Side-chain changes in a minibinder against Integrator complex subunit 10

A binder for this site had to cover aromatic and aliphatic side chains while also accommodating the hydroxyl groups and charges of both signs scattered among them. The site was a mostly helical surface of Integrator complex subunit 10 from Cyphomyrmex costatus, and the binder was a 71-residue minibinder with three helices. All structures and binding outcomes described here were computed, and none was measured.

Target sequence, possibly a single domain of the protein: MDNPLSKEDYLIMRAKKALPGDIYAAKSWLITARSLFPHSAKVQFEAYRIEKLSKNVKEAAKCFSEMFQNFPDDRDIWKEIETVTMCLRLEQCDSEAEFLCQMFQHIPQDLQHRLLIMTADHSEDTMEHCKLLLLLLRKFPQTIATHGPQV

Starting binder sequence: DDEDDEDEDDEEFFGPKGFKKQVKATKEFIKFRKAQGDGFSEKEIFKKVSKRHSKRFKKLLKEVLEELDDD

In silico complex, binder last:
């Protein structure tokens, strides 16, 4: 480790050191980091990861919502966004997929809508695109009504 | 309506023990900042942290801020 720790990296380091034995301390360190460095994608992603690891569906949804709003272009965060949509399309059926589907239900409705639109726009595979549009239509039919008649 | 007939957002996952650990972590970060010699406001740090917590945390923060002002 050749570089001195930034304030963000210090907080993340303390959270990781606490994690094996004290999840409350780890969460406390990351809440401190999120409060002081809200514009750090690294901090927001690590805060999300701790809640996912502890299987805290409601808090993971809050952390995910924040990082999605602020840093959808971050490589690690976008990768998690894609994983969530993969789970929503029922293309994975493991325990992580069940958690992520539950977590998604706790995300605010307008963010759920934006997430589905954004991932559909980035989909290059026709089957994925159609499945995402079907999810979008099923959950938010009023918003998609501008696509023409539904006869 | 989301007034009083709704339950408060719970702290089951964090609880009173978690709030005390939050105060401890924030105090330790303040010690780290002091060791770096940076100009900063301890009260500003606690204020920002409290925005992510309930009224119970704000009450604990008030006690901690009084301790900091003693020295």
């Amino acid at each position: 480790m050749d570089n001195p720790l930034s304030k963000e990296d210090y907080l993340i380091m303390r959270a990781k050191k606490a994690l094996p034995g004290d999840i409350y301390a780890a969460k406390s360190w990351l809440i401190t980091a999120r409060s002081l460095f809200p514009h750090s994608a690294k901090v927001q992603f690590e805060a999300y990861r701790i809640e996912k690891l502890s299987k805290n569906v409601k808090e993971a949804a809050k952390c995910f919502s924040e990082m999605f709003q602020n840093f959808p272009d971050d490589r690690d965060i976008w990768k998690e966004i894609e994983t969530v949509t993969m789970c929503l399309r029922l293309e994975q059926c493991d325990s992580e997929a069940e958690f992520l589907c539950q977590m998604f239900q706790h995300i605010p409705q307008d963010l759920q809508h934006r997430l589905l639109i954004m991932t559909a726009d980035h989909s290059e595979d026709t089957m994925e695109h159609c499945k995402l549009l079907l999810l979008l239509l099923r959950k938010f039919p009023q918003t998609i009504a501008t696509h023409g008649p539904q006869v | 309506d989301d007034e009083d007939d709704e339950d408060e957002d719970d702290e089951e996952f964090f609880g009173p023990k978690g709030f005390k650990k939050q105060v401890k972590a924030t105090k330790e970060f303040i010690k780290f900042r002091k060791a770096q010699g940076d100009g900063f406001s301890e009260k500003e740090i606690f204020k920002k942290v409290s925005k992510r917590h309930s009224k119970r945390f704000k009450k604990l923060l008030k006690e901690v801020l009084e301790e900091l002002d003693d020295d």

Each variant was made from the best design so far, initially the starting design, and compared with it. Residues belong to the binder unless identified as the target's.

The first variant had arginine in place of Gln22, leucine in place of Lys48 and arginine in place of Lys51. Gln22, in the first helix, hydrogen-bonded to target Ser28 and Thr32 and lay against target Ile31. In the second helix, Lys48 touched target Ser35 and Leu36, while Lys51 had no lasting contact. Owing to these changes, the predicted complex weakened greatly. No reliable binding geometry emerged, and the three effects could not be separated.

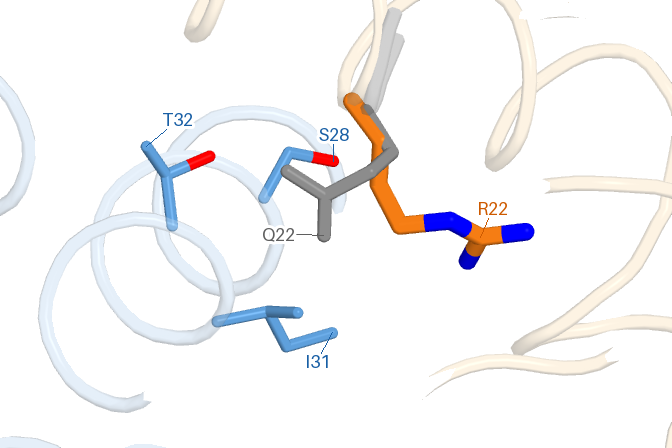
Arginine in place of Gln22 is shown near target Ser28, Ile31 and Thr32, with the old side chain gray, the new one orange and target residues blue. Throughout, dashed lines are the polar contacts of just the one model drawn; the text counts only contacts that most of the models share.

Next came tryptophan in place of Phe32 and isoleucine in place of Leu65. Phe32, in the first helix, rested against target Lys7 and Tyr10, whereas Leu65, in the third, had no regular partner on the target. Relative to the starting design, the pair made a much poorer predicted binder, which could not be placed with confidence. The larger ring was at the interface, but this did not establish it as the cause.

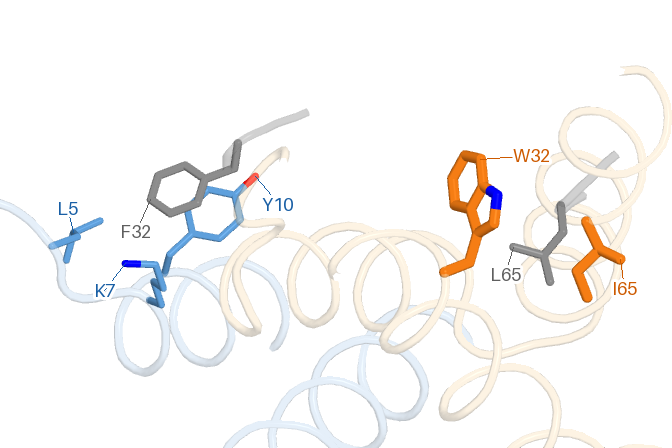
Tryptophan in place of Phe32 and isoleucine in place of Leu65 are overlaid on the earlier pose, with target Leu5, Lys7 and Tyr10.

Tryptophan in place of Phe32 was also paired with leucine in place of Lys48, altering the residues that met target Lys7 and Tyr10 and target Ser35 and Leu36, respectively. This variant was predicted to be a far weaker binder. Its position on the target was uncertain, leaving no contacts to explain the loss.

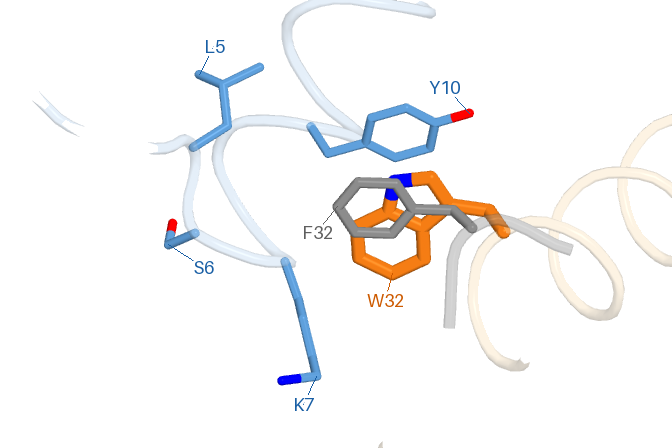
Tryptophan in place of Phe32 is overlaid on the earlier pose near target Lys7 and Tyr10.

Arginine in place of Gln22 was then tried alone, replacing the hydrogen-bonding partner of target Ser28 and Thr32. The predicted outcome was a large loss of affinity, with no dependable pose. The starting design probably relied on the neutral amide, which can both donate and accept hydrogen bonds, whereas the longer arginine side chain only donates.

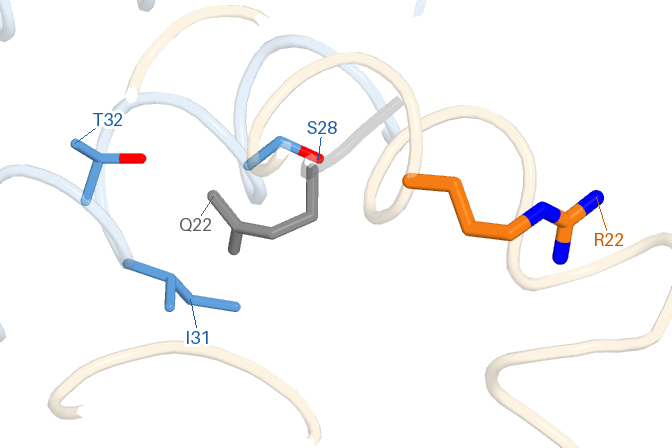
Arginine in place of Gln22 is overlaid on the earlier pose beside target Ser28, Ile31 and Thr32.

Another variant combined methionine in place of Ala25 with leucine in place of Lys48. Ala25, in the first helix, sat against target Ser28 and Trp29, and Lys48 against target Ser35 and Leu36. With both swapped in, the binder ended up much weaker in the prediction and had no well-defined placement. Methionine may have crowded a space suited to a methyl group, although its effect was not isolated.

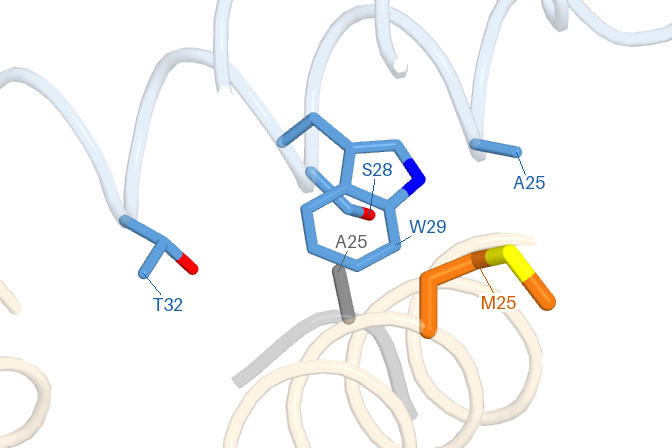
Methionine in place of Ala25 is shown with target Ser28, Trp29 and Thr32.

Leucine in place of Lys48, by itself, removed the charge from the side chain lying over target Ser35 and Leu36. Predicted affinity decreased sharply from that of the starting design, and no trustworthy pose remained. Lysine's flexible chain and charged tip may have suited this spot better than a branched hydrocarbon. This change could have sufficed to undermine the earlier combinations containing it.

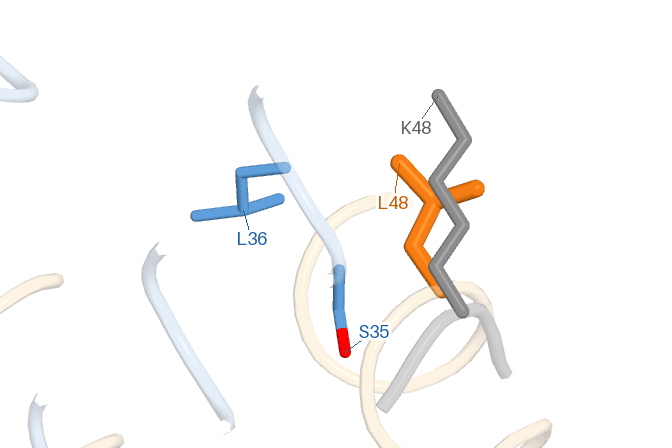
Leucine in place of Lys48 is shown beside target Ser35 and Leu36.

Tyrosine in place of Glu28 altered a first-helix residue that formed a salt bridge with target Arg14 and leaned on target Trp29. Owing to this change, the modelled complex weakened severely and lost its clear geometry. An aromatic ring apparently could not make up for the missing charge pair.

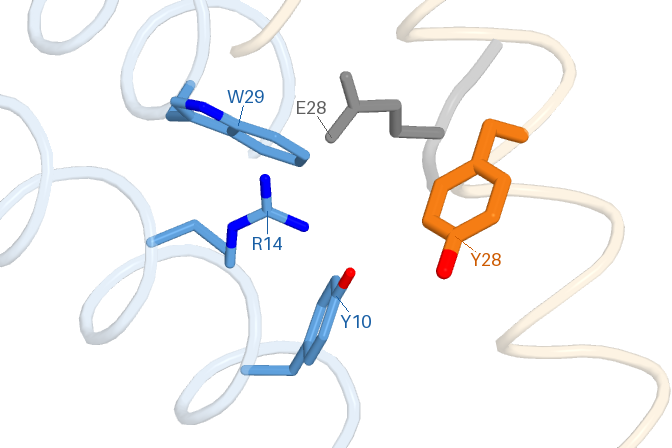
Tyrosine in place of Glu28 is overlaid on the earlier pose near target Tyr10, Arg14 and Trp29.

Glutamine in place of Lys21 came together with phenylalanine in place of Arg52. Lys21, in the first helix, paired with target Asp22 and touched target Tyr24 and Ala25. Arg52, in the second, paired with target Glu66 while lying against target Ser35 and the like-charged target Arg34. Relative to the starting design, the changes made a poorer predicted binder. Gln21 kept target Tyr24 and Ala25, and Phe52 met target Ile31, Arg34 and Ser35, but both salt bridges disappeared and binder His53 lost contact with target Ile31. Those losses probably outweighed any relief of charge repulsion.

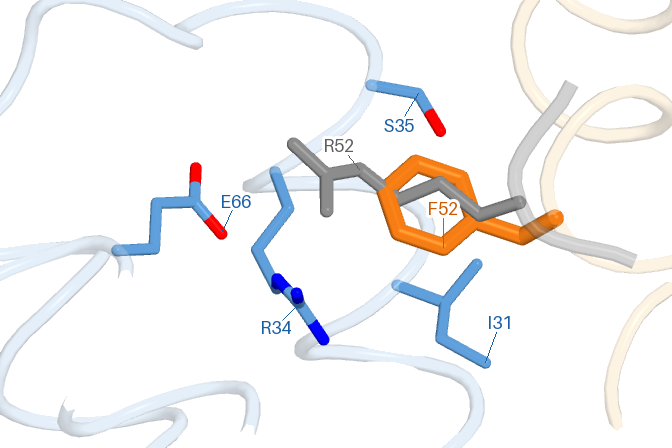
Phenylalanine in place of Arg52 is shown with target Ile31, Arg34, Ser35 and Glu66.

Leucine in place of Ala25 and isoleucine in place of Phe32 changed the residues facing target Ser28 and Trp29 and target Lys7 and Tyr10, respectively. This variant was computed to be a far weaker binder, without a credible pose. Added bulk at position 25, loss of the ring at 32, or both could have been responsible.

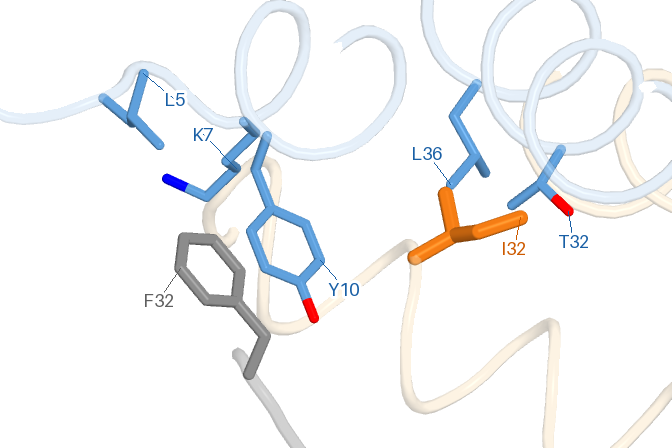
Isoleucine in place of Phe32 is overlaid on the earlier pose with target Lys7, Tyr10 and Leu36.

Arginine in place of Lys48 kept a positive charge beside target Ser35 and Leu36. The predicted outcome was a loss of affinity. Arg48 made a backbone hydrogen bond to target Ser35 but no longer nestled against either residue, suggesting that charge alone was not enough here.

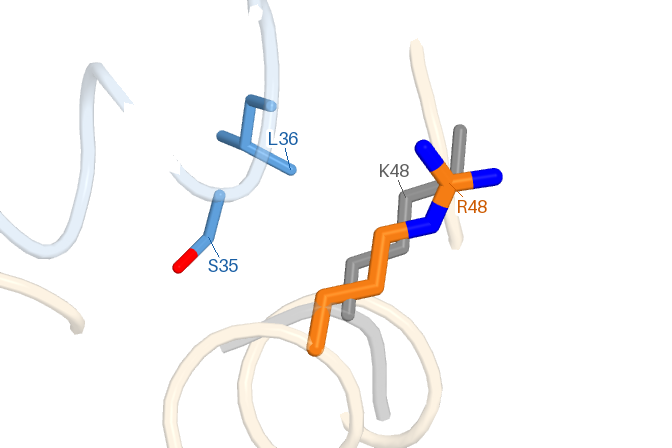
Arginine in place of Lys48 is shown beside target Ser35 and Leu36.

Three first-helix changes followed: valine in place of Thr26, tyrosine in place of Phe29 and tryptophan in place of Phe32. Thr26 only grazed target Thr32, Phe29 lay among target Lys7, Tyr10, Leu11 and Leu36, and Phe32 met target Lys7 and Tyr10. With these swapped in, the binder ended up stronger in the prediction and became the best design so far.

Val26 remained a marginal contact, Tyr29 kept all the old partners except target Lys7, and Trp32 kept both of its own. Elsewhere, Val49 reached target Leu36, while Gln22 gave up one hydrogen bond to target Ser28 and its packing against target Ser28 and Ile31. The larger aromatics may have seated the helix differently, but no single change could be credited. Tryptophan had also appeared in two much weaker variants, so its value possibly depended on the accompanying changes.

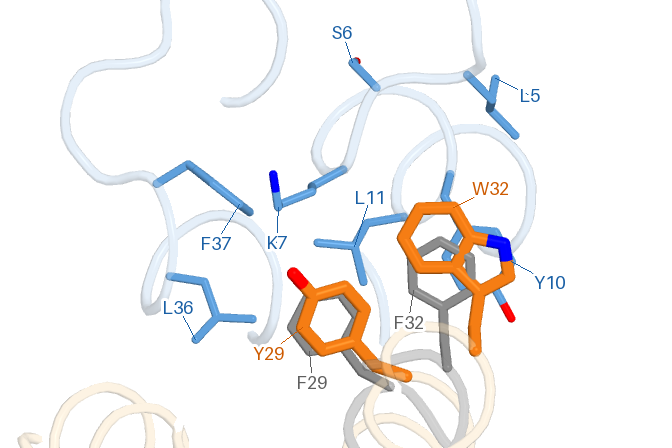
Tyrosine in place of Phe29 and tryptophan in place of Phe32 are shown with target Lys7, Tyr10, Leu11 and Leu36.

On this new background, glutamate in place of Asp38 lengthened a loop residue that had paired with target Lys7 at the start but now had no consistent contact. Predicted affinity was roughly maintained, and the change was not kept. Glu38 merely brushed target Lys7, probably too lightly to matter.

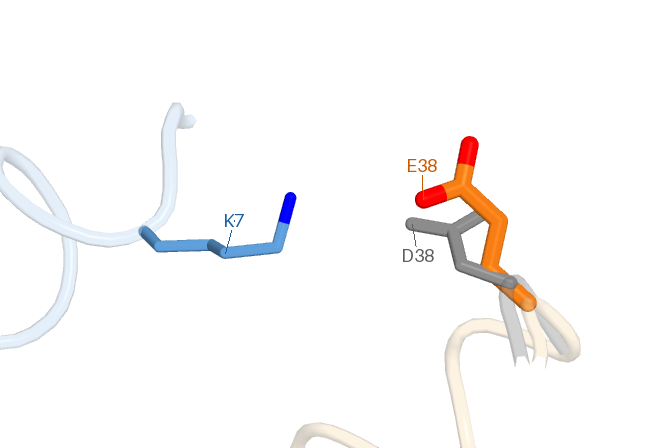
Glutamate in place of Asp38 is shown near target Lys7.

The next variant had tyrosine in place of Phe14, a loop residue resting on target Ile31, and arginine in place of Glu28, still paired with target Arg14. Owing to the two changes, the predicted complex weakened greatly, and its arrangement became uncertain. The charge reversal was a likely cause, consistent with the earlier removal of this acid, though Tyr14 could have contributed.

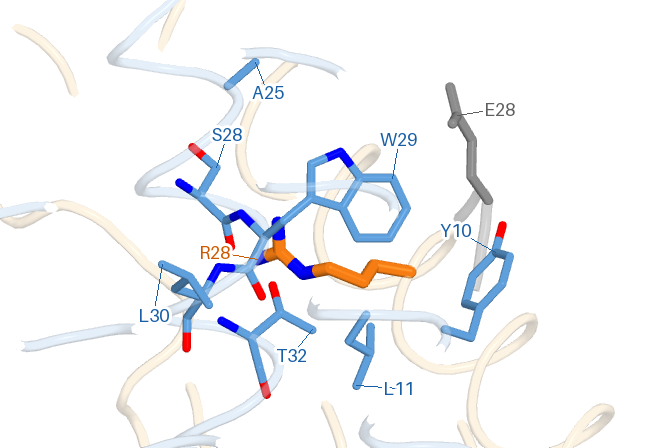
Arginine in place of Glu28 is overlaid on the earlier pose with target Tyr10, Ser28 and Trp29.

Leucine in place of Ala25 was then combined with glutamate in place of Tyr29. The alanine touched target Trp29, and the tyrosine target Tyr10, Leu11 and Leu36. Relative to the best design so far, the pair made a much poorer predicted binder, with no reliable placement. A carboxylate would be costly to bury in that nonpolar patch, and leucine may again have been too large.

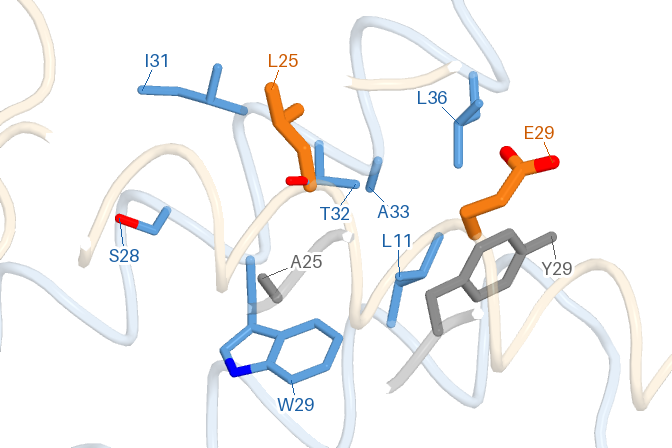
Glutamate in place of Tyr29 and leucine in place of Ala25 are overlaid on the earlier pose with target Leu11, Trp29 and Leu36.

Arginine in place of Gln22 and leucine in place of Lys48 were tried together next. In the best design so far, Gln22 made a backbone hydrogen bond to target Ser28, and Lys48 lay against target Leu36. This variant was predicted to be a stronger binder, and both changes were carried forward.

Arg22 retained the hydrogen bond and added packing against target Ser28, while Leu48 stayed on target Leu36. In the loop before the first helix, Glu12 gained a hydrogen bond to target Tyr24 and Phe13 settled against the same residue, although Asp10 approached the like-charged target Glu59. Each change alone had badly hurt the starting design. A plausible explanation was that Gln22 and Lys48 had since shed some of their contacts, making them less costly to replace.

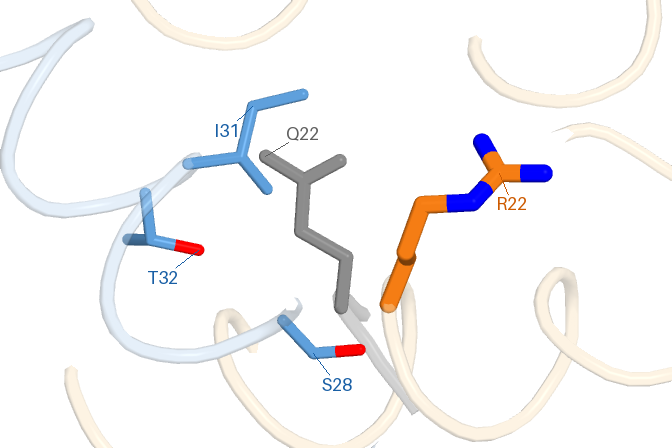
Arginine in place of Gln22 is shown with target Ser28, Ile31 and Thr32.

Glutamate in place of Leu60 put a charge on a third-helix position with no persistent target contact. The predicted outcome was a gain of affinity, making this the best design so far. Glu60 did not engage the target either, so the contacts did not explain the gain.

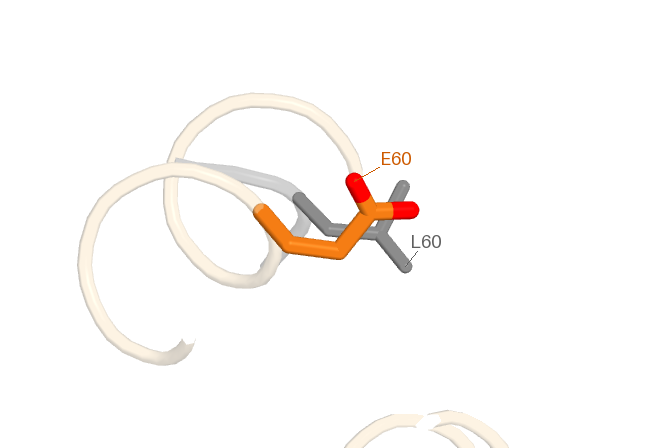
Glutamate in place of Leu60 is shown, with no target residue near enough to draw.

Valine in place of Gly18 added a branched side chain where the first helix just skimmed target Ser28. With it swapped in, the binder ended up far weaker in the prediction. Val18 touched target Tyr24 and made a backbone hydrogen bond to target Ser28, but the binder shifted, breaking the hydrogen bonds from Asp10 to target Asn56 and from Glu12 to target Tyr24. Glycine probably allowed a close approach that valine obstructed.

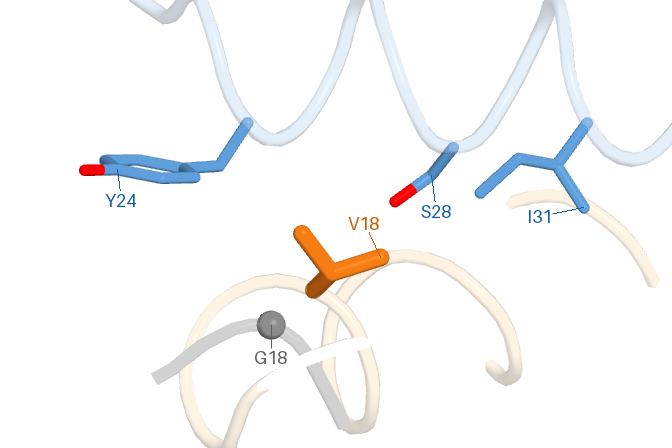
Valine in place of Gly18 is shown with target Tyr24, Ser28 and Ile31.

The best design overall therefore carried Arg22, Val26, Tyr29, Trp32, Leu48 and Glu60. It was predicted to bind far better than the starting design, and its interface was modelled with confidence.

Final binder sequence: DDEDDEDEDDEEFFGPKGFKKRVKAVKEYIKWRKAQGDGFSEKEIFKLVSKRHSKRFKKELKEVLEELDDD

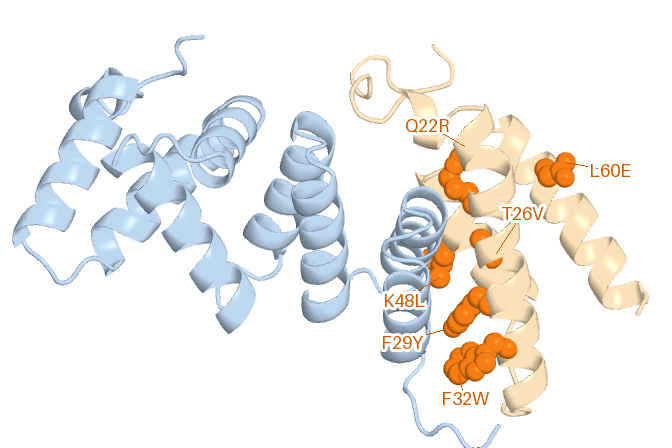
The whole final complex is shown with the target pale blue, the binder pale orange and side chains that differ from the start as orange spheres.

The predictions favored a first helix with large aromatics at positions 29 and 32, together covering target Lys7, Tyr10, Leu11 and Leu36, an acid at 28 to pair with target Arg14, and very small residues at 18 and probably 25. On the second helix, aliphatic side chains at 45, 48 and 49 gathered around target Leu36. Positive residues at 21 and 52 paired with target Asp22 and Glu66, though their value was tested only jointly. The loop before the first helix supplied hydrogen bonds from positions 10 and 12, and phenylalanines at 13 and 14 against target Ile31.

The predictions disfavored removing the acid at 28 or adding bulk at 18, as well as combinations that enlarged position 25, put a charge at 29 or removed the ring at 32. Arginine at 22 and leucine at 48 were favored as a pair once Val26, Tyr29 and Trp32 were present, and were changes to avoid in the starting design.